# Variants of an antibody Fv against the ribonuclease VapC

The starting design was an antibody Fv modelled against a largely helical surface of the bacterial ribonuclease VapC.

Target sequence: MRFLLDTCVLSELLRAVPAQPVVDWIAAQEEVDLCISVLTVGEIHKGAEKVSDPARRTKIRKWLERDLTERFYGRILPIDIQVARVWGTVQAKAEANGRPMPAIDGLIAATAIAHDLTVVTRNTRDMEISGVSLLNPWTS

Starting design: VH: QVQLVQSGAEVKKPGASVKVSCKAFGYTFTSLLIHWVRQAPGQGLEWVGWIRPSRGDTKYAQKFQGRVTMTRDTSISTAYMELSRLRSDDTAVYYCARPRPLFMLGALAVWGQGTMVTVSS VL: DIQMTQSPSSVSASVGDRVTIACRASQDVLYVLNWYQQRPGKAPQLLIYAAALLQSGVPSRFSGSGSGTDFTLTINSLQPEDFATYYCQQSLEYPYTFGGGTKLEIK

Here is the predicted structure of the unmutated complex.
């Protein structure tokens, strides 16, 4: 595993016309190098629950649960005690510098640091203060 | 180079069984599902099911439930599909296929060359 | 099961023409619609996934559009190598289902 995909990368791939640089970057990667956080699973599920039409909401929810389970088996990273300790360290540093991270972003960064991964995201600025390795496939 | 290489053509009588192999090259065999799709002569494509090589669990189309068995041998990166109680309408080219490594979409990006199975009396 | 209906079943066209192939799903399949090209005697090859995304190595003259139940494959500036049968396929729900195919014949 080399890369922790942020939610915005998955969301981009679900758009009707995804940004071509993101599509190309993902297509060039080995599946075994890609992982996601349990928080990303939660954020995708939250997005699906906001769909107003109940029938469409059910189809999206079932499809996403199936696809995530089939593709990311063994590569969905939990928020465990190691990640929580890393989060405390990086969040305290960010607050001391007057740049607190949003809680989800801080936990994503902490997960990546704990596992020696690069976070793949559009919004590299939100996590810069953590010192995590970052990659933006929209500009790469 | 990623590819799937299948076993050769088979001729079977009604009531027999056939076992088709699919050997994977150029990627980690256990990282992605192997799907099976068939095509009767002059006809369209029909999904048979899949196997997950890492766990050995399977999903079959209802039409084939009870007649198809999918297995794998991870030591030689090979998937198998066995179809039993063959009928003349099982005559088809049987393909193995692997999805895109890109998550979420299920598109079948890599296909074996196909194995012709002929069922005739 | 989700039924996939393609039209036309066959089309004849000349090199350089623009060809449009339609695919209709019996139920909402979101964007989860793929297109395959099958040349005679060969395995299918993925062209388009997620309704509009080009598979790596596919020429830009191929494009896909649509969502929900109505989808279109367009080939701009038809080339001799595009002589093939084209299949749409939904991968939203099991069983995966394919359209009946559209045979493209080059005059």
């Amino acid at each position: 595993m080399r890369f922790l995909l942020d939610t915005c990368v998955l969301s981009e791939l679900l758009r009707a016309v995804p940004a071509q640089p993101v599509v190309d970057w993902i297509a060039a990667q080995e599946e075994v190098d890609l992982c996601i956080s349990v928080l990303t699973v939660g954020e995708i599920h939250k997005g699906a629950e906001k769909v107003s039409d109940p029938a469409r909401r059910t189809k999206i929810r079932k499809w996403l649960e199936r696809d995530l389970t089939e593709r990311f088996y063994g590569r969905i990273l939990p928020i465990d005690i190691q990640v929580a300790r890393v989060w405390g360290t990086v969040q305290a540093k960010a607050e001391a510098n007057g740049r607190p991270m949003p809680a989800i972003d801080g936990l994503i960064a902490a997960t990546a640091i704990a596992h020696d991964l690069t976070v793949v995201t559009r919004n590299t600025r939100d996590m810069e203060i953590s010192g995590v390795s970052l990659l933006n496939p929209w500009t790469s | 180079q990623v590819q799937l290489v299948q076993s050769g053509a088979e001729v079977k009588k009604p009531g027999a069984s056939v076992k088709v192999s699919c050997k994977a090259f150029g990627y980690t065999f256990t990282s992605l599902l192997i799907h099976w799709v068939r095509q009767a002569p002059g006809q369209g494509l029909e999904w048979v099911g899949w196997i997950r090589p890492s766990r050995g669990d399977t999903k079959y189309a209802q039409k084939f439930q009870g007649r198809v068995t999918m297995t794998r041998d991870t030591s030689i990166s090979t998937a198998y599909m066995e179809l039993s109680r063959l009928r003349s309408d099982d005559t088809a080219v049987y393909y193995c296929a692997r999805p895109r490594p890109l998550f979420m979409l299920g598109a079948l990006a890599v296909w074996g060359q196909g194995t012709m199975v002929t069922v005739s009396s | 099961d989700i039924q996939m209906t393609q039209s036309p079943s066959s089309v004849s066209a000349s090199v350089g023409d623009r060809v449009t192939i339609a695919c209709r799903a019996s139920q909402d399949v979101l964007y989860v619609l793929n297109w395959y090209q099958q040349r005679p005697g060969k395995a299918p090859q993925l062209l388009i996934y997620a309704a509009a995304l080009l598979q790596s190595g596919v020429p830009s003259r191929f494009s896909g559009s649509g969502s929900g139940t109505d989808f279109t494959l367009t080939i701009n500036s038809l080339q001799p190598e595009d002589f093939a049968t084209y299949y749409c396929q939904q991968s939203l729900e099991y069983p995966y289902t394919f359209g009946g195919g559209t045979k493209l014949e080059i005059k």

Binder residues are labelled VH or VL and numbered sequentially along each chain; unlabelled residues belong to VapC. All structures and outcomes here are computed predictions, plausible but untested by experiment.

In CDR-H3, VH Leu102, VH Phe103 and VH Met104 lay against a hydrophobic patch that included Leu13, Leu14, Ile26 and Phe72. The light chain covered Ile60 and Trp63 and met a basic stretch around them: VL Asp28 formed a salt bridge with Arg56, VL Glu93 formed another with Lys59, and the CDR-L3 backbone hydrogen-bonded to Arg66.

## 1. VL Leu53→Arg

Computed binding went up sharply with VL Leu53→Arg. In CDR-L2, leucine had rested against Pro18 and Val23. Arginine kept the Pro18 contact and hydrogen-bonded to the backbone of Leu13 and Arg15. Carbonyls are often exposed where a helix ends, which probably suited the guanidinium group. This mutant became the parent sequence.

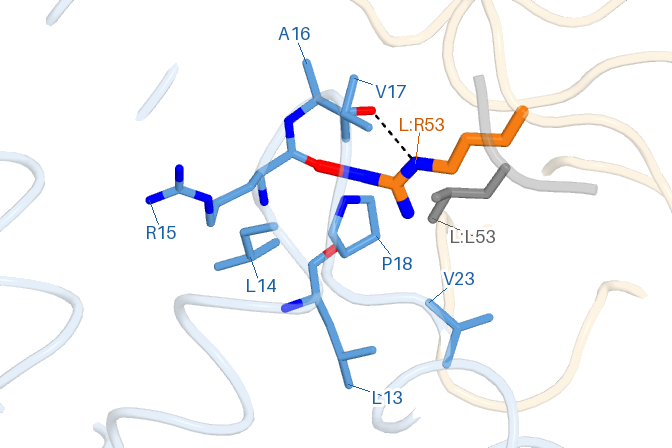
VL Leu53→Arg near Leu13, Arg15 and Pro18, with the old side chain gray, the new one orange and target residues blue. In every panel, a dashed line is a polar contact in that particular model; some don't hold up in repeat predictions, and the text doesn't count them.

## 2. VL Leu30→Phe

VL Leu30→Phe scored about level with the parent sequence and was not kept. The ring preserved this CDR-L1 position's contacts with Arg56 and Ile60 and also reached Lys59, but leucine apparently supplied enough nonpolar surface already.

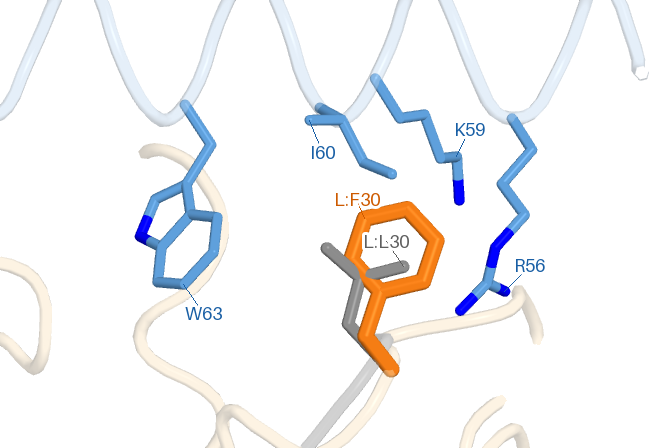
VL Leu30→Phe beside Arg56, Lys59 and Ile60.

## 3. VL Leu92→Asp

With VL Leu92→Asp, computed binding went down steeply. The CDR-L3 leucine had lain against Trp63 while its backbone bonded to Arg66. The mutant could not be placed reliably, so its contacts are unknown, although burying a carboxylate against tryptophan would plausibly be costly.

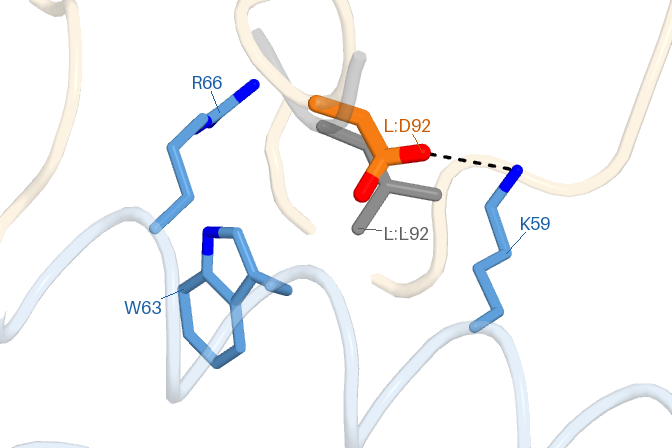
VL Leu92→Asp with Lys59, Trp63 and Arg66.

## 4. VH Leu105→Ile

Computed binding barely moved with VH Leu105→Ile, and the parent sequence stood. This CDR-H3 residue exchanged contacts with Asp67 and Arg71 for one with Trp63, while VH Met104 gained contacts with Leu14 and Trp63. The trade seems to have been even.

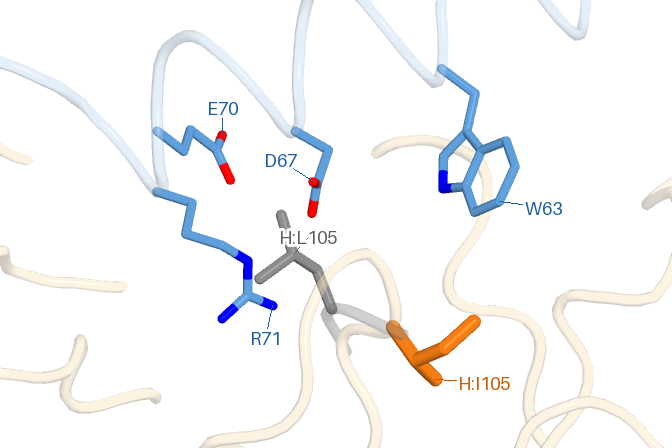
VH Leu105→Ile among Trp63, Asp67 and Arg71.

## 5. VL Leu92→Ile

The VL Leu92→Ile mutant roughly matched the parent sequence and was set aside. Isoleucine retained the Trp63 contact and the backbone bond to Arg66, and also touched Lys59. Taken with the aspartate result, this suggested that the site accepts either aliphatic shape but resists a negative charge.

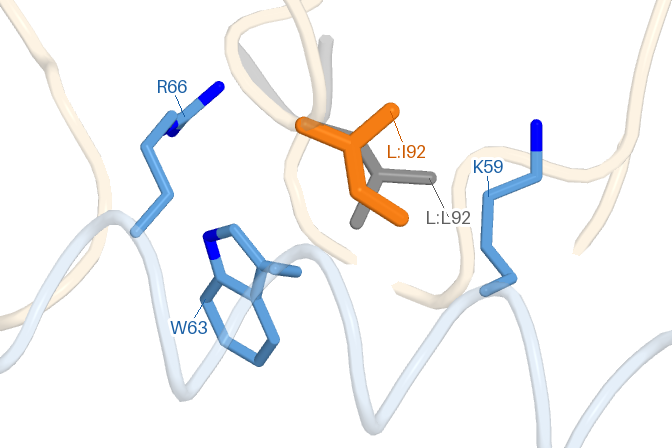
VL Leu92→Ile beside Lys59, Trp63 and Arg66.

## 6. VL Glu93→Gly

VL Glu93→Gly scored far below the parent sequence. Glutamate had tied CDR-L3 to Lys59 through a salt bridge, whereas glycine only grazed Arg66. Losing the charge pair was the likely cause, perhaps compounded by a more flexible loop.

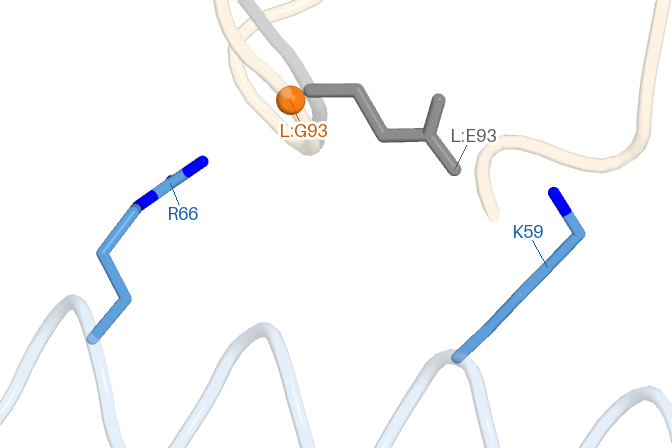
VL Glu93→Gly with Lys59 and Arg66.

## 7. VL Leu92→Pro

Computed binding went down with VL Leu92→Pro. Both the Trp63 contact and the backbone bond to Arg66 survived, so the contacts here did not explain the drop. Proline may have strained the loop or covered the tryptophan less fully than leucine or isoleucine.

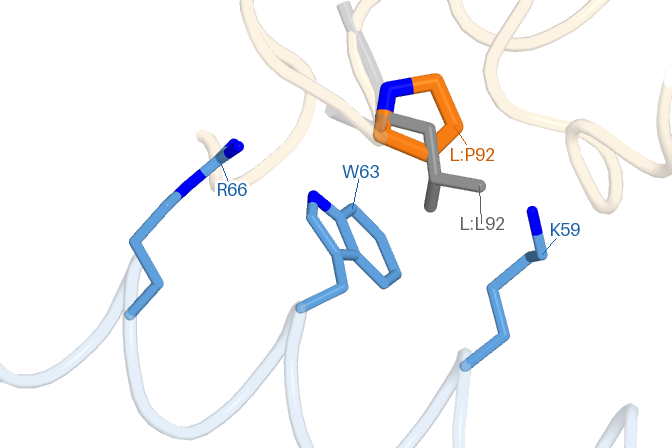
VL Leu92→Pro near Lys59, Trp63 and Arg66.

## 8. VL Arg53→Glu

The charge reversal VL Arg53→Glu sent computed binding far down. The bonds to the Leu13 and Arg15 backbone disappeared along with the Pro18 contact, and glutamate touched only Ala16. A carboxylate cannot donate hydrogen bonds to carbonyls, which supports the idea that this site favors a donor.

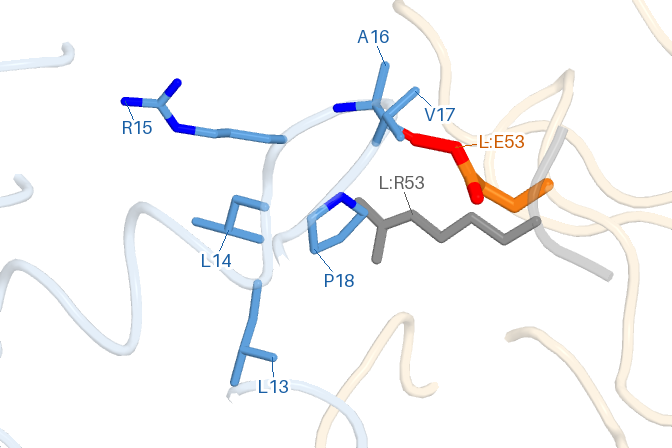
VL Arg53→Glu beside the target segment from Leu13 to Pro18.

## 9. VL Leu30→Tyr

VL Leu30→Tyr scored below the parent sequence. Tyrosine stayed against Arg56 but lost Ile60, and the salt bridge between VL Glu93 and Lys59 broke. Since phenylalanine had been tolerated, the hydroxyl was a likelier cause than the ring's bulk.

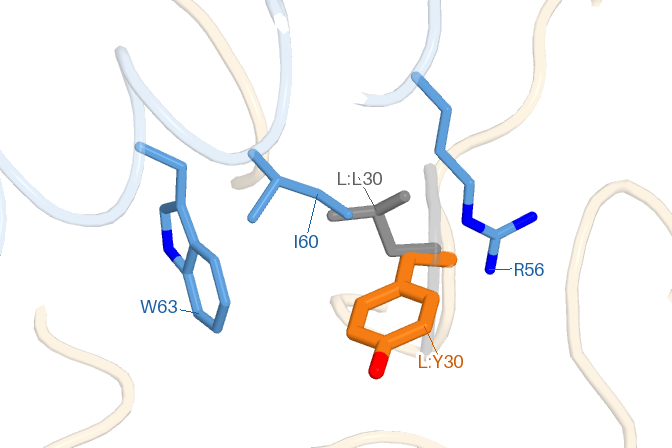
VL Leu30→Tyr with Arg56, Ile60 and Trp63.

## 10. VH Pro101→Arg

VH Pro101→Arg left computed binding essentially unchanged and was not carried forward. Proline in CDR-H3 had leaned on Glu31; arginine instead hydrogen-bonded to the backbone of Ala27 and Gln29. Those bonds may only have repaid the cost of ordering a long, flexible side chain.

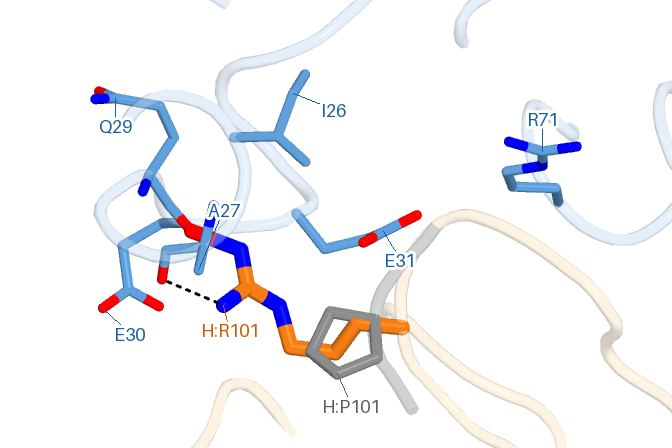
VH Pro101→Arg near Ala27, Gln29 and Glu31.

## 11. VH Arg100→Lys

The VH Arg100→Lys mutant scored on a par with the parent sequence, which was retained. Both residues merely brushed Arg71 from CDR-H3, so swapping one long cation for another apparently altered little that mattered.

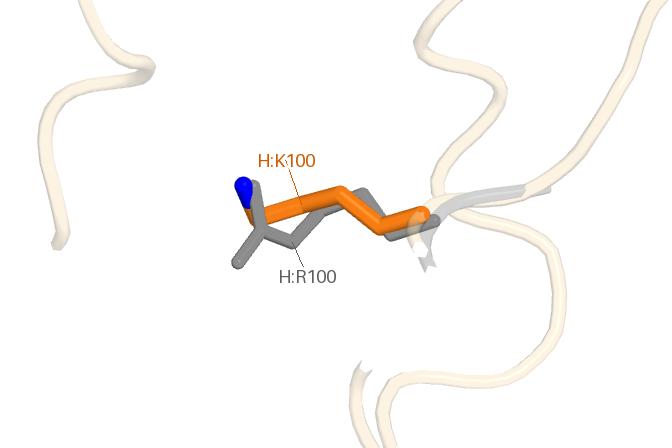
VH Arg100→Lys, with no target residue near enough to be drawn.

## 12. VL Tyr31→Thr

Computed binding held steady with VL Tyr31→Thr, and the mutation was not adopted. The CDR-L1 tyrosine had bonded to the Leu14 backbone and touched Ala16, while threonine made no lasting contact. Either those interactions were worth little, or gains elsewhere, including a backbone bond from VH Arg100 to Arg71, offset them.

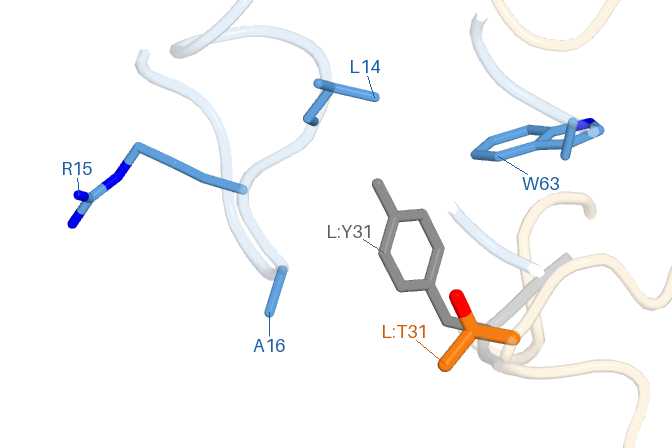
VL Tyr31→Thr with Leu14, Ala16 and Trp63.

## 13. VL Gln27→Glu

VL Gln27→Glu scored neither clearly above nor below the parent sequence, so glutamine stayed. Its hydrogen bond from CDR-L1 to Lys59 became a salt bridge, while some packing was lost elsewhere. Lys59 was already paired with VL Glu93 and may have had little to gain from another acid.

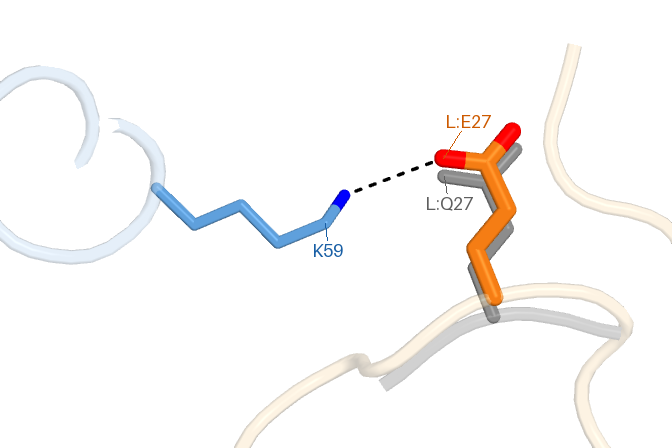
VL Gln27→Glu beside Lys59.

## 14. VH Leu102→Val

VH Leu102→Val made no appreciable difference to computed binding and was not kept. Leucine had contacted Ile26, Glu31, Leu34, Arg71 and Phe72. Valine settled against Leu13, Ile26 and Ala27, and its backbone bond went to Arg71 rather than Glu31. VH Phe103 picked up Phe72, suggesting that CDR-H3 could redistribute its packing.

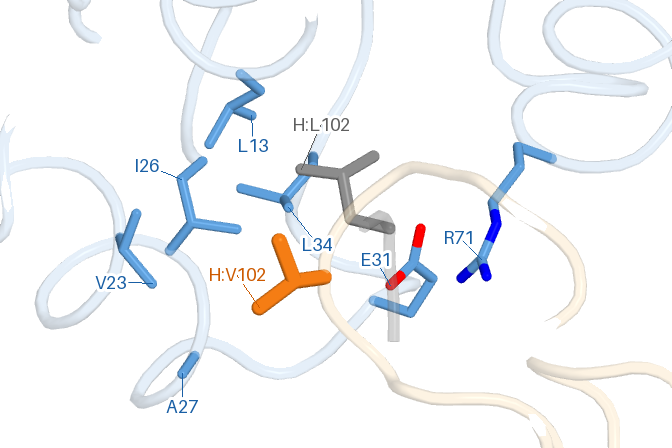
VH Leu102→Val among Leu13, Ile26, Ala27, Glu31 and Arg71.

## 15. VH Arg55→Ser

VH Arg55→Ser scored above the parent sequence and replaced it. Both residues touched Tyr73 from CDR-H2, so that contact did not explain the gain. The smaller side chain may have let the heavy chain settle, since VH Thr28 now met Val32, VH Ser31 met Glu31 and VH Phe103 met Leu14.

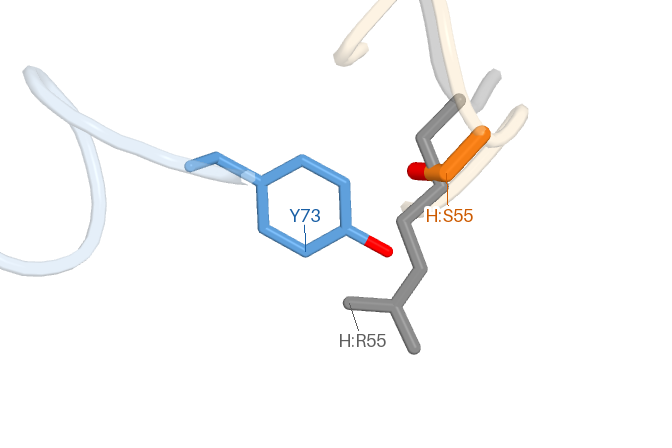
VH Arg55→Ser next to Tyr73.

## 16. VH Arg52→Ile

Computed binding went down a long way with VH Arg52→Ile. This CDR-H2 arginine had also lain against Tyr73, but isoleucine found no stable partner, and VL Tyr94 lost its packing against Glu70. The shorter, branched side chain probably lacked the reach to cover the Tyr73 ring.

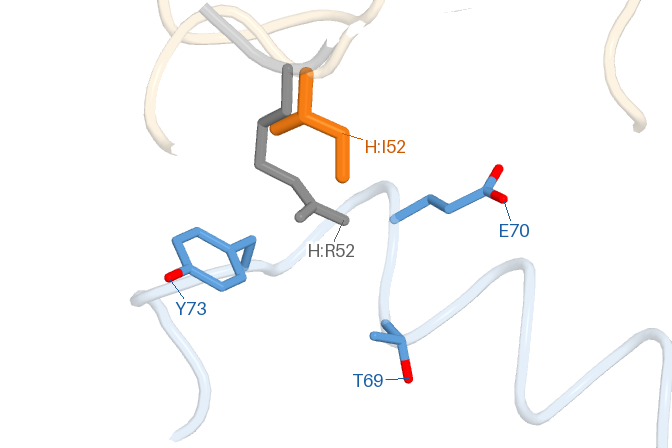
VH Arg52→Ile with Thr69, Glu70 and Tyr73.

## 17. VH Arg100→Gly

VH Arg100→Gly scored far above the parent sequence and was carried forward. Arginine had made no persistent contact in that parent, whereas the glycine backbone hydrogen-bonded to Arg71. VH Leu102 gained Leu13 but lost its backbone bond to Glu31, and VH Phe103 traded Leu14 for Val23 and Ile26. Unlike lysine, glycine removed both bulk and charge, which may have let CDR-H3 fit the hydrophobic patch more closely.

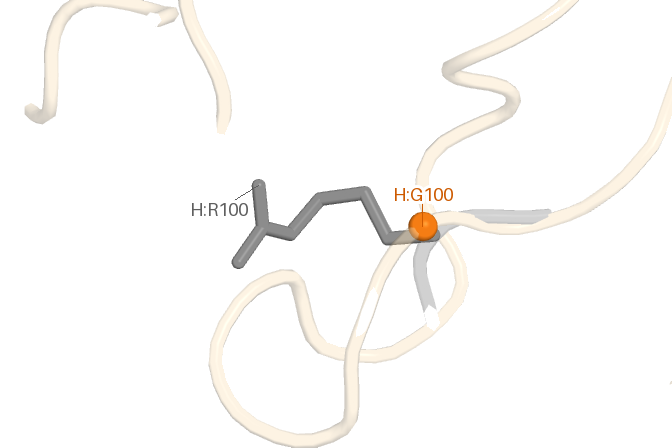
VH Arg100→Gly, with no target residue within drawing distance.

## What the predictions favor against VapC

The highest-ranked variant combined VL Leu53→Arg, VH Arg55→Ser and VH Arg100→Gly, and it scored far above the starting design with a confidently predicted interface.

Final design: VH: QVQLVQSGAEVKKPGASVKVSCKAFGYTFTSLLIHWVRQAPGQGLEWVGWIRPSSGDTKYAQKFQGRVTMTRDTSISTAYMELSRLRSDDTAVYYCARPGPLFMLGALAVWGQGTMVTVSS VL: DIQMTQSPSSVSASVGDRVTIACRASQDVLYVLNWYQQRPGKAPQLLIYAAARLQSGVPSRFSGSGSGTDFTLTINSLQPEDFATYYCQQSLEYPYTFGGGTKLEIK

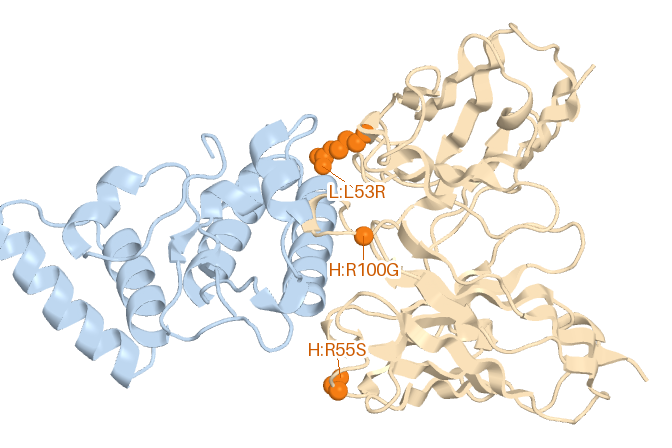
The whole final complex, with VapC pale blue, the binder pale orange and side chains that differ from the start as orange spheres.

In the heavy chain, the predictions favor hydrophobic residues at VH 102 and VH 103 against the patch around Leu13 and Ile26, with glycine rather than a long cation at VH 100. Near Tyr73, they favor a far-reaching arginine at VH 52 and a small serine at VH 55.

In the light chain, they favor a long hydrogen-bond donor at VL 53 for the backbone of Leu13, Arg15 and Ala16, and an acid at VL 93 for Lys59. Leucine or isoleucine suits VL 92 against Trp63, and leucine or phenylalanine suits VL 30 against Ile60. The final model also kept VL Asp28 paired with Arg56 and VL Tyr94 bonded to Glu70, although neither position was varied.

To preserve computed binding, avoid an acid at VL 53 or VL 92, proline at VL 92, tyrosine at VL 30, glycine at VL 93 and isoleucine at VH 52.